Substitutions in a minibinder against a bacterial CENP-V/GFA domain-containing protein

The binder covers a patch of strands and neighboring loops on a bacterial CENP-V/GFA domain-containing protein, where aromatic and small nonpolar side chains lie among charged ones. It is a helical minibinder of 73 residues. All structures here are computed, and every verdict on binding is a prediction from the modeled interface, not a measurement.

Target sequence: MKPTSTIGSCLCGAVRVEARLPSKWVAHCHCTYCRRAHGAPFVTWAGFPAENVTIDDPKSLLHWYESSQGAKRGSCANCGSPMLFASDRWPGEMHVARALLDDSLDKQPAAHVFYETHVSWLEVKDDLPKKNSVS

Starting binder sequence: GERYRRALEEVLNEEDGSFAISVSFFIPFESYNEFVKAMKNGDYERAIQLIVDYLEESGDDQEIYDYLKSLLQ

In silico complex, binder last:
Amino acid sequence: MKPTSTIGSCLCGAVRVEARLPSKWVAHCHCTYCRRAHGAPFVTWAGFPAENVTIDDPKSLLHWYESSQGAKRGSCANCGSPMLFASDRWPGEMHVARALLDDSLDKQPAAHVFYETHVSWLEVKDDLPKKNSVS
Amino acid sequence: GERYRRALEEVLNEEDGSFAISVSFFIPFESYNEFVKAMKNGDYERAIQLIVDYLEESGDDQEIYDYLKSLLQ
């Protein structure tokens, strides 16, 4: 039987996320904001309708940082785990850091996005499309 | 309609959501914003029209374009 939801948490476990399936998409984002926000060469995101994402944060530790106009990133104030992204560019979507969720998911990553700012020191050898944001 | 909703679900979930990435990331923002509103209001014919208009201009994803365009007839 396929699961109807997926779950994950920050490193310390205090902030928990549940998302109803299906996800909308899974993608590897190479933009500089994602690289800086996570200290990583790229970040894999799973996109969900925002109404399908439930955040269980009984200690009020989820902190939102406005990283650019209309865009915010959620992290745990206790352990620092970056967890969530939402933007007016994607109204009605909540993006969840894929690595925090159950190992299996209804979709696999299907593309690299914002690839024009990928790091020079890591070669990606999967056969997924590498898409730039503009031209 | 239910027929239009099913067609959208089919194309947006195909190939692990490859086309959903195209819709979310590459349709111009104003059109994407209208697409989101149409989906929320259950106006699936309008949502399909917005995708068809994008694909007609971009020239990408010919099979999806042909399929969705045929439904609008």

In the starting model, binder helix 2 lies against target W25, A27, W90, V113 and F114. Helix 3 meets the target stretch from R89 to E93, while helix 1 and the following loop reach target K107 and Q108. Each step alters the parent, meaning the best binder so far, and is judged against it.

Step 1. K37E is predicted to be strongly deleterious. Binder K37, in helix 3, has no stable contact with the target, and the glutamate variant cannot be placed reliably. The substitution reverses a charge, but the contacts do not explain the loss. Lysine stays.

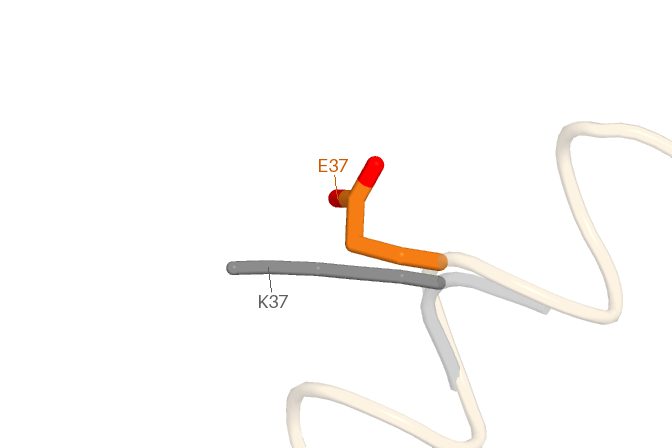
K37E overlaid on the parent's pose, with the old side chain gray and the new one orange; target residues, blue in close-ups, are too distant to appear here. Only one of the repeated predictions is pictured each time, with dashes for its possible hydrogen bonds; a bond that most other predictions lack is treated as absent in the text.

Step 2. With A20D+S22Q, predicted affinity falls. In binder helix 2, A20 only grazes target K24 and W25, and S22 has no persistent partner. The variant's binding geometry is uncertain. A larger, charged side chain may fit poorly at position 20, but the two effects cannot be separated, and neither substitution is kept.

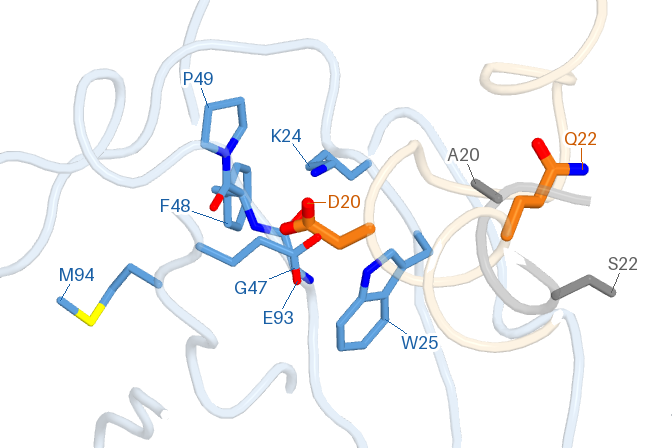
A20D+S22Q overlaid on the parent's pose, with target residues including K24, W25, F48 and E93.

Step 3. F29L is predicted to impair binding. Binder F29, in helix 3, rests against target R89. A flat ring may suit arginine better than a branched aliphatic group does, although there is no dependable model of the leucine complex to confirm this. The parent is unchanged.

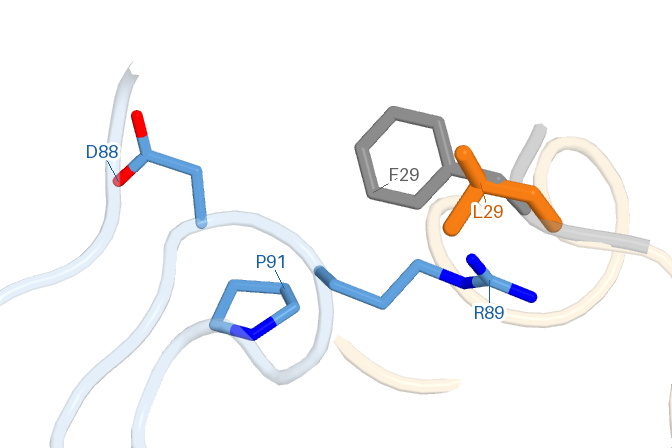
F29L with target D88, R89 and P91.

Step 4. F25Q+F26W lowers predicted affinity sharply. In binder helix 2, F25 nestles among target W25, W90, V113 and F114 and hydrogen-bonds through its backbone to R89, while binder F26 lies against target V113 and K131. The variant has no clear placement. Glutamine removes a ring from a hydrophobic cluster and tryptophan adds bulk beside it, so either could be responsible. Both are discarded.

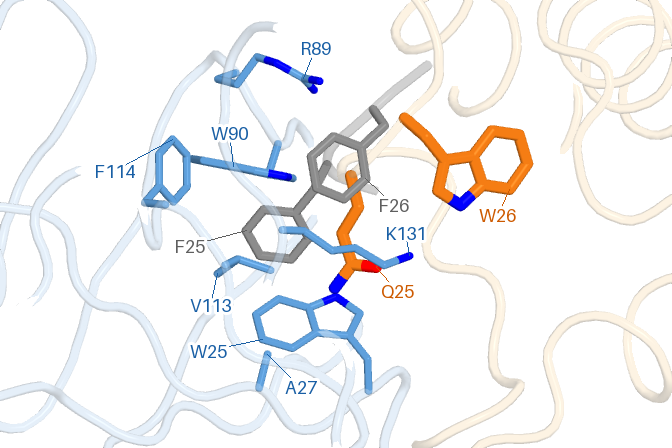
F25Q+F26W overlaid on the parent's pose, with target residues including W25, W90, V113, F114 and K131.

Step 5. F25N is predicted to be very harmful. Again no reliable complex emerges, but binder F26 is untouched this time, so a change at position 25 is enough to cause a large loss. A short polar amide probably cannot replace phenylalanine against target W25, W90, V113 and F114. The binder retains F25.

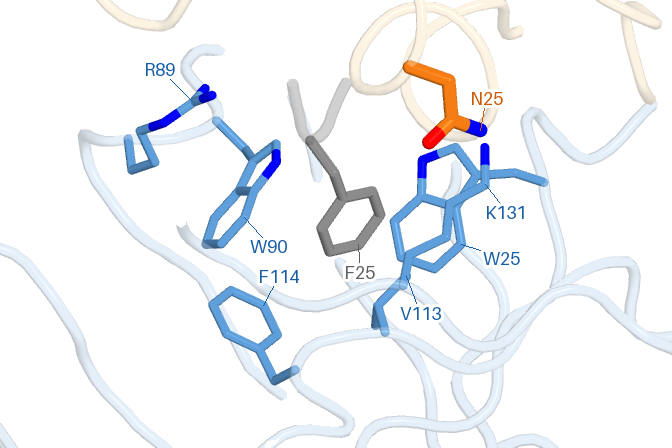
F25N overlaid on the parent's pose, with target W25, R89, W90, V113, F114 and K131.

Step 6. E15N is predicted to be beneficial. This binder loop position only brushes target A110, whether it holds glutamate or asparagine, so direct contacts do not account for the gain. Removing a negative charge or altering the loop's preferred shape might contribute. The variant becomes the parent.

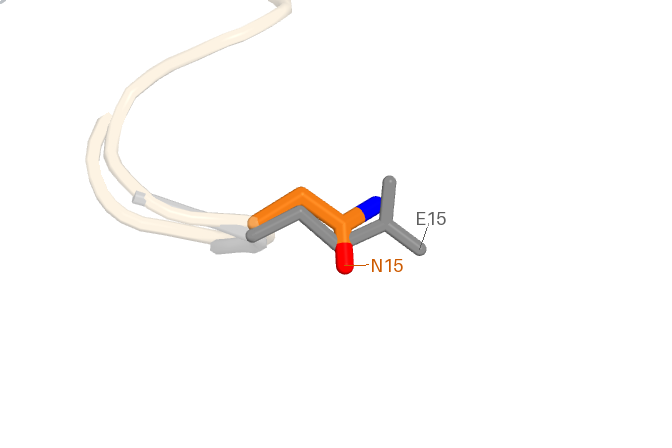
E15N, with no target residue near enough to be drawn.

Step 7. For S24Q+F25H, predicted affinity is much lower. In the parent, binder S24 hydrogen-bonds to target W25 and, through its backbone, to W90, while binder F25 occupies the hydrophobic cluster. The new contacts cannot be assigned with confidence. Glutamine may be too long for the serine's site, and histidine, though aromatic, is more polar than phenylalanine. Neither effect is isolated, and the pair is dropped.

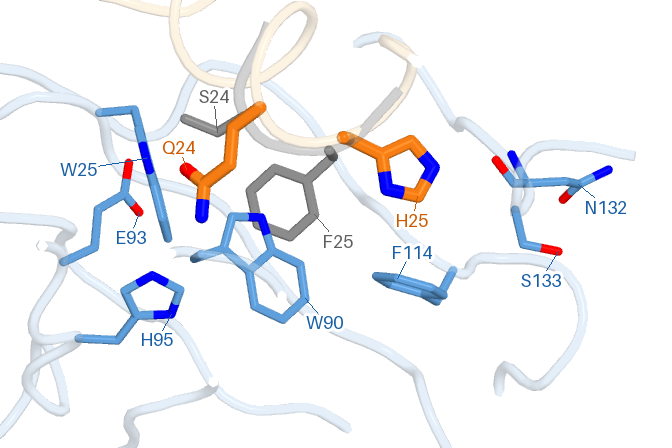
S24Q+F25H overlaid on the parent's pose, with target residues including W25, W90, E93 and F114.

Step 8. S24K is predicted to impair binding severely. Lysine could in principle pair with target E93, but the variant yields no trustworthy arrangement. The space that binder S24 occupies beside target W25 and W90 may be too tight for a long side chain, and the target's own K24 carries a like charge nearby. Serine is kept.

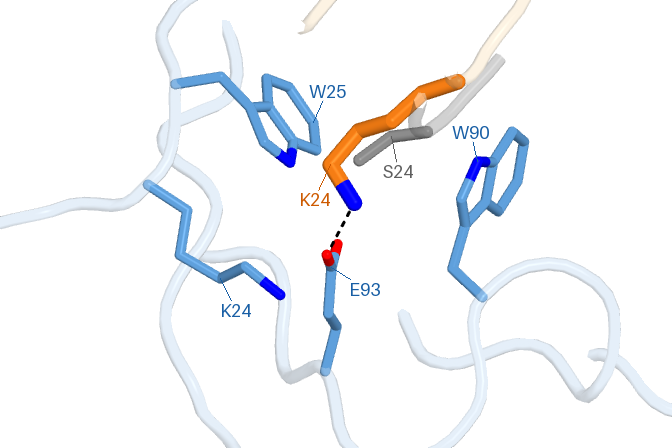
Binder substitution S24K with target K24, W25, W90 and E93.

Step 9. D16Y+F29H is predicted to be deleterious. Binder loop residue D16 sits against target K107 and Q108 and hydrogen-bonds to the Q108 backbone, while binder F29 leans on target R89. How the variant would sit is unresolved. Losing a carboxylate near a lysine is one plausible cost and changing the ring beside the arginine is another. Neither substitution goes forward.

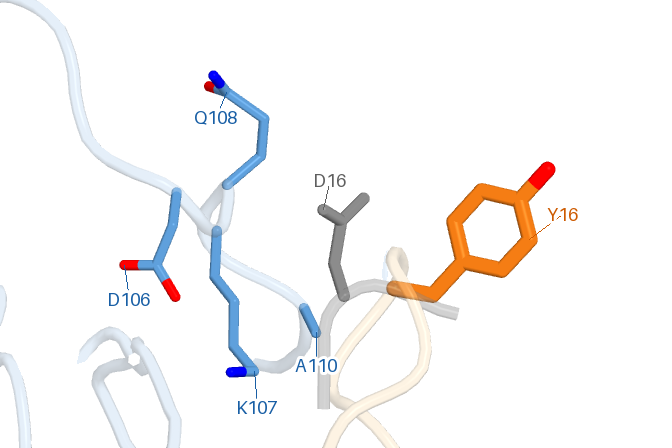
D16Y with target D106, K107, Q108 and A110.

Step 10. With I21L+F29Q, predicted affinity rises sharply. Binder L21, in helix 2, touches the same target residues as isoleucine did: W25, A27, A110 and A111. Binder Q29 preserves the packing against target R89 and adds a hydrogen bond to its backbone, which a phenylalanine side chain cannot make. Elsewhere, binder S22 loses a hydrogen bond to target K131. The new bond to R89 is a plausible source of the gain, but the substitutions are not tested separately. Both enter the parent.

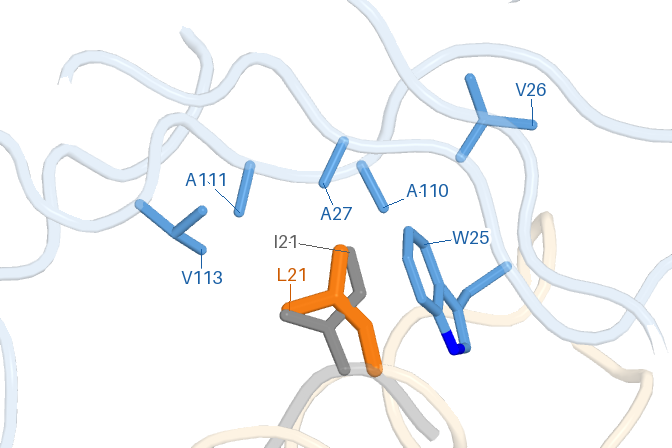
I21L with target W25, V26, A27, A110, A111 and V113.

Step 11. S24E is predicted to be highly deleterious. The parent's serine side chain hydrogen-bonds to target W25 and E93. Glutamate keeps the W25 bond and the backbone bond to target W90, packs against W90 and forms a salt bridge with target K24. However, it also brings a negative charge close to target E93, and binder L21 loses contact with target A110. Repulsion and crowding probably outweigh the salt bridge. The substitution is rejected.

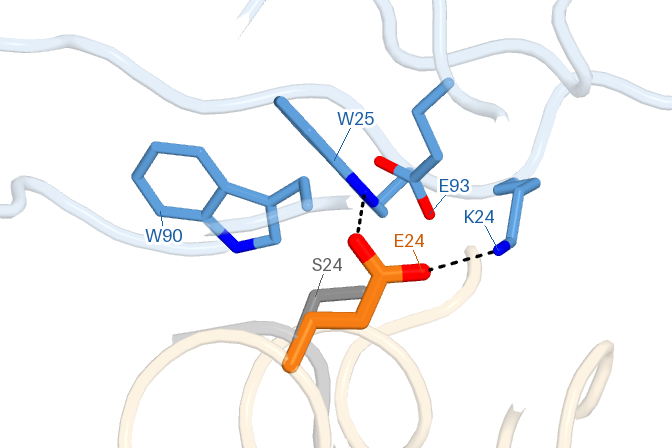
S24E with target K24, W25, W90 and E93.

Step 12. A20L makes predicted affinity fall steeply. Like alanine, leucine only skims target K24 and W25. Binder S22 gains a hydrogen bond to target K131, and binder S24 gains bonds to target R89 and W90, but binder N13 and D16 lose their hydrogen bonds to target K107 and Q108, and D16 no longer rests on K107. The added bulk may shift the binder at the expense of that edge of the interface. Alanine remains.

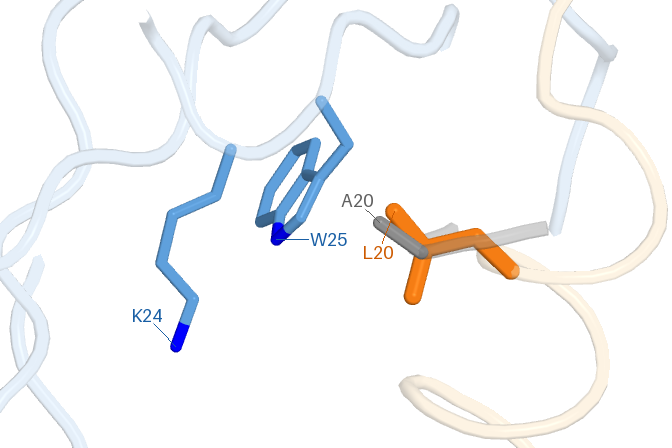
A20L with target K24 and W25.

Step 13. Y32I is predicted to be harmful. Binder Y32, in helix 3, lies against target W90 and P91 and hydrogen-bonds to E93, whereas isoleucine retains only the P91 contact, presumably because it is shorter and lacks a hydroxyl. The backbones of binder S24 and I27 gain hydrogen bonds to target R89, but binder Q29 loses its own. Binder D16 and F26 also lose their packing against target K107 and V113, respectively. Tyrosine stays.

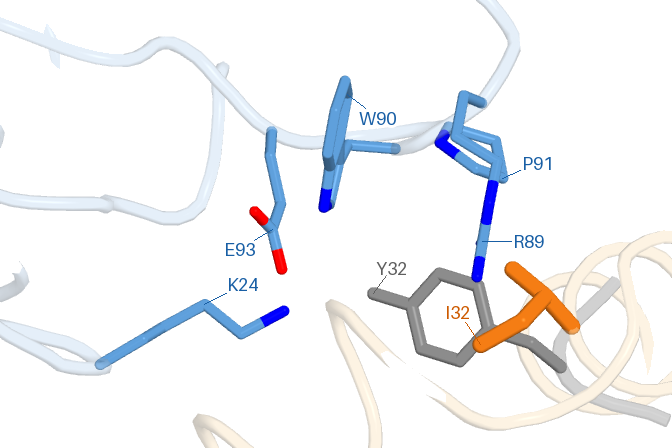
Y32I with target K24, R89, W90, P91 and E93.

Step 14. After S24V, predicted affinity is far lower. Valine packs against target W25 and W90 and bonds through its backbone to R89 and W90, but cannot make serine's side-chain hydrogen bonds. Binder S18, S22 and F26 gain contacts with target P129, K131 and F114, respectively, while binder N13 and D16 suffer the same losses as in step 12. Even a modest branched side chain seems to displace the binder here, and the parent stands.

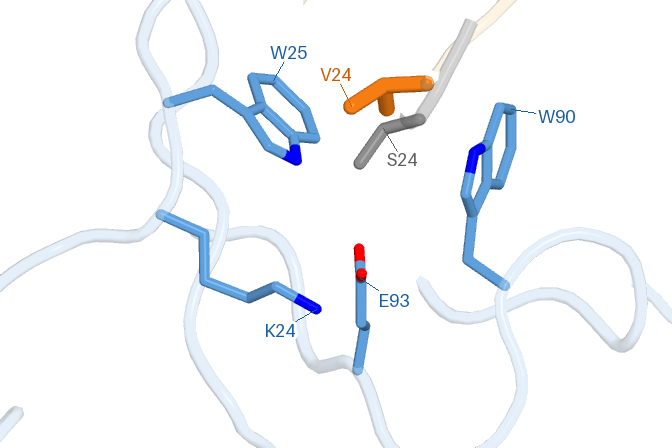
S24V with target K24, W25, W90 and E93.

Step 15. L21I+I27M is predicted to improve binding. Binder position 21 returns to isoleucine with the same target partners, and loop position 27 has no lasting target contact before or after. Binder S24 loses its packing against target W25 and its hydrogen bonds to W25 and E93, so the contacts offer no explanation for the gain. Neither substitution can be credited alone, and both are carried forward.

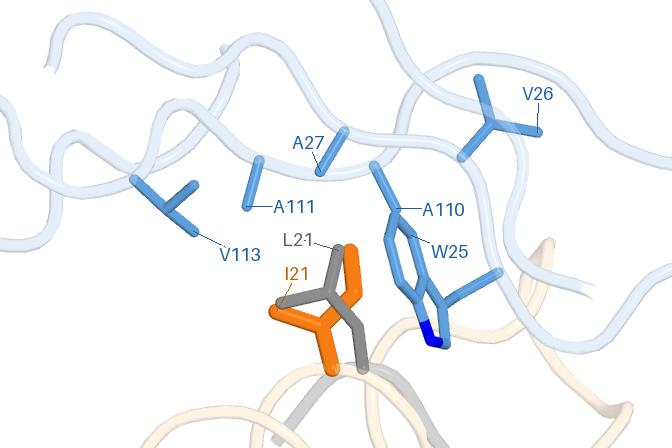
L21I with target W25, V26, A27, A110, A111 and V113.

Step 16. D16L is predicted to impair binding greatly. Binder D16 packs against target K107 and Q108 and bonds to the Q108 backbone, while leucine makes only glancing contact with target A110. Binder N13 also loses its bond to target K107, and binder V36 leaves target P91. New hydrogen bonds from binder S22 and S24 do not compensate. This polar target loop appears to favor a short hydrogen-bond acceptor, and aspartate is retained.

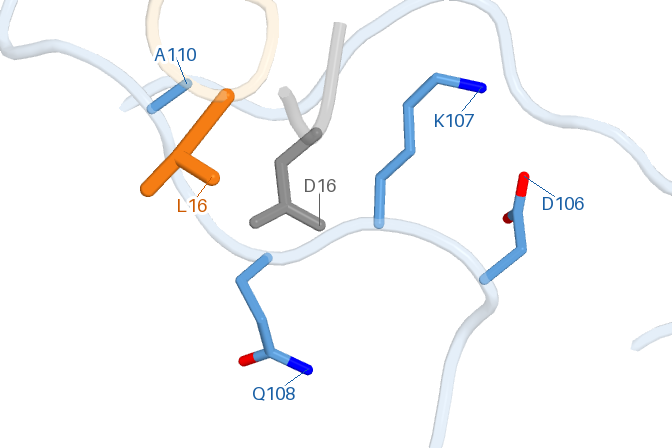
D16L with target D106, K107, Q108 and A110.

The best design overall comes from step 15 and differs from the start by E15N+I27M+F29Q. Its predicted affinity is much higher than that of the starting binder, and its interface is modeled with confidence.

Final binder sequence: GERYRRALEEVLNENDGSFAISVSFFMPQESYNEFVKAMKNGDYERAIQLIVDYLEESGDDQEIYDYLKSLLQ

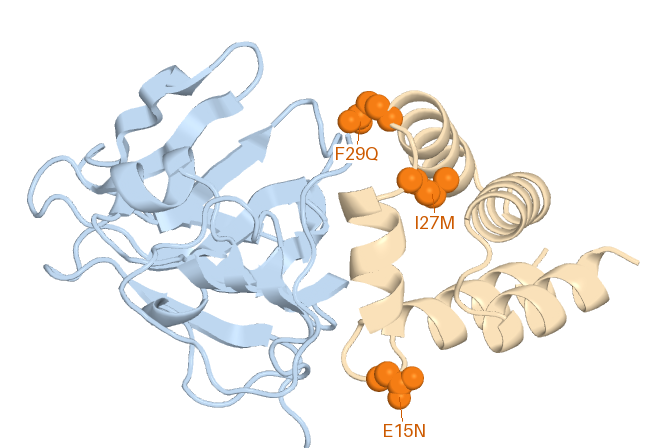
The final complex, with the target pale blue, the binder pale orange and the side chains that differ from the start as orange spheres.

For this target, the predictions favor a hydrophobic center on binder helix 2. It consists of phenylalanine at 25 against target W25, W90, V113 and F114, isoleucine or leucine at 21 against target W25, A27, A110 and A111, and phenylalanine at 26, never varied alone, against target V113, K131 and V134. On one flank, they favor binder Y32, whose ring meets target W90 and P91 and whose hydroxyl reaches E93, with binder V36 on target P91 and the amide of binder Q29 bonding to the target R89 backbone. On the other, they favor the short polar binder residues N13 and D16 at target K107 and Q108, with asparagine preferred to glutamate at binder position 15.

The predictions also favor keeping binder A20 and S24 small. Every larger residue tried at 24 fares much worse, while the best design lacks serine's side-chain hydrogen bonds, which suggests that size matters most there. The changes to avoid are polar residues at binder position 25, bulk at 20 or 24, large nonpolar residues at 16, leucine at 29, isoleucine at 32 and, for reasons unexplained, glutamate at 37. In the variants that lose the hydrogen bonds to target K107 and Q108, extra contacts elsewhere do not restore predicted affinity.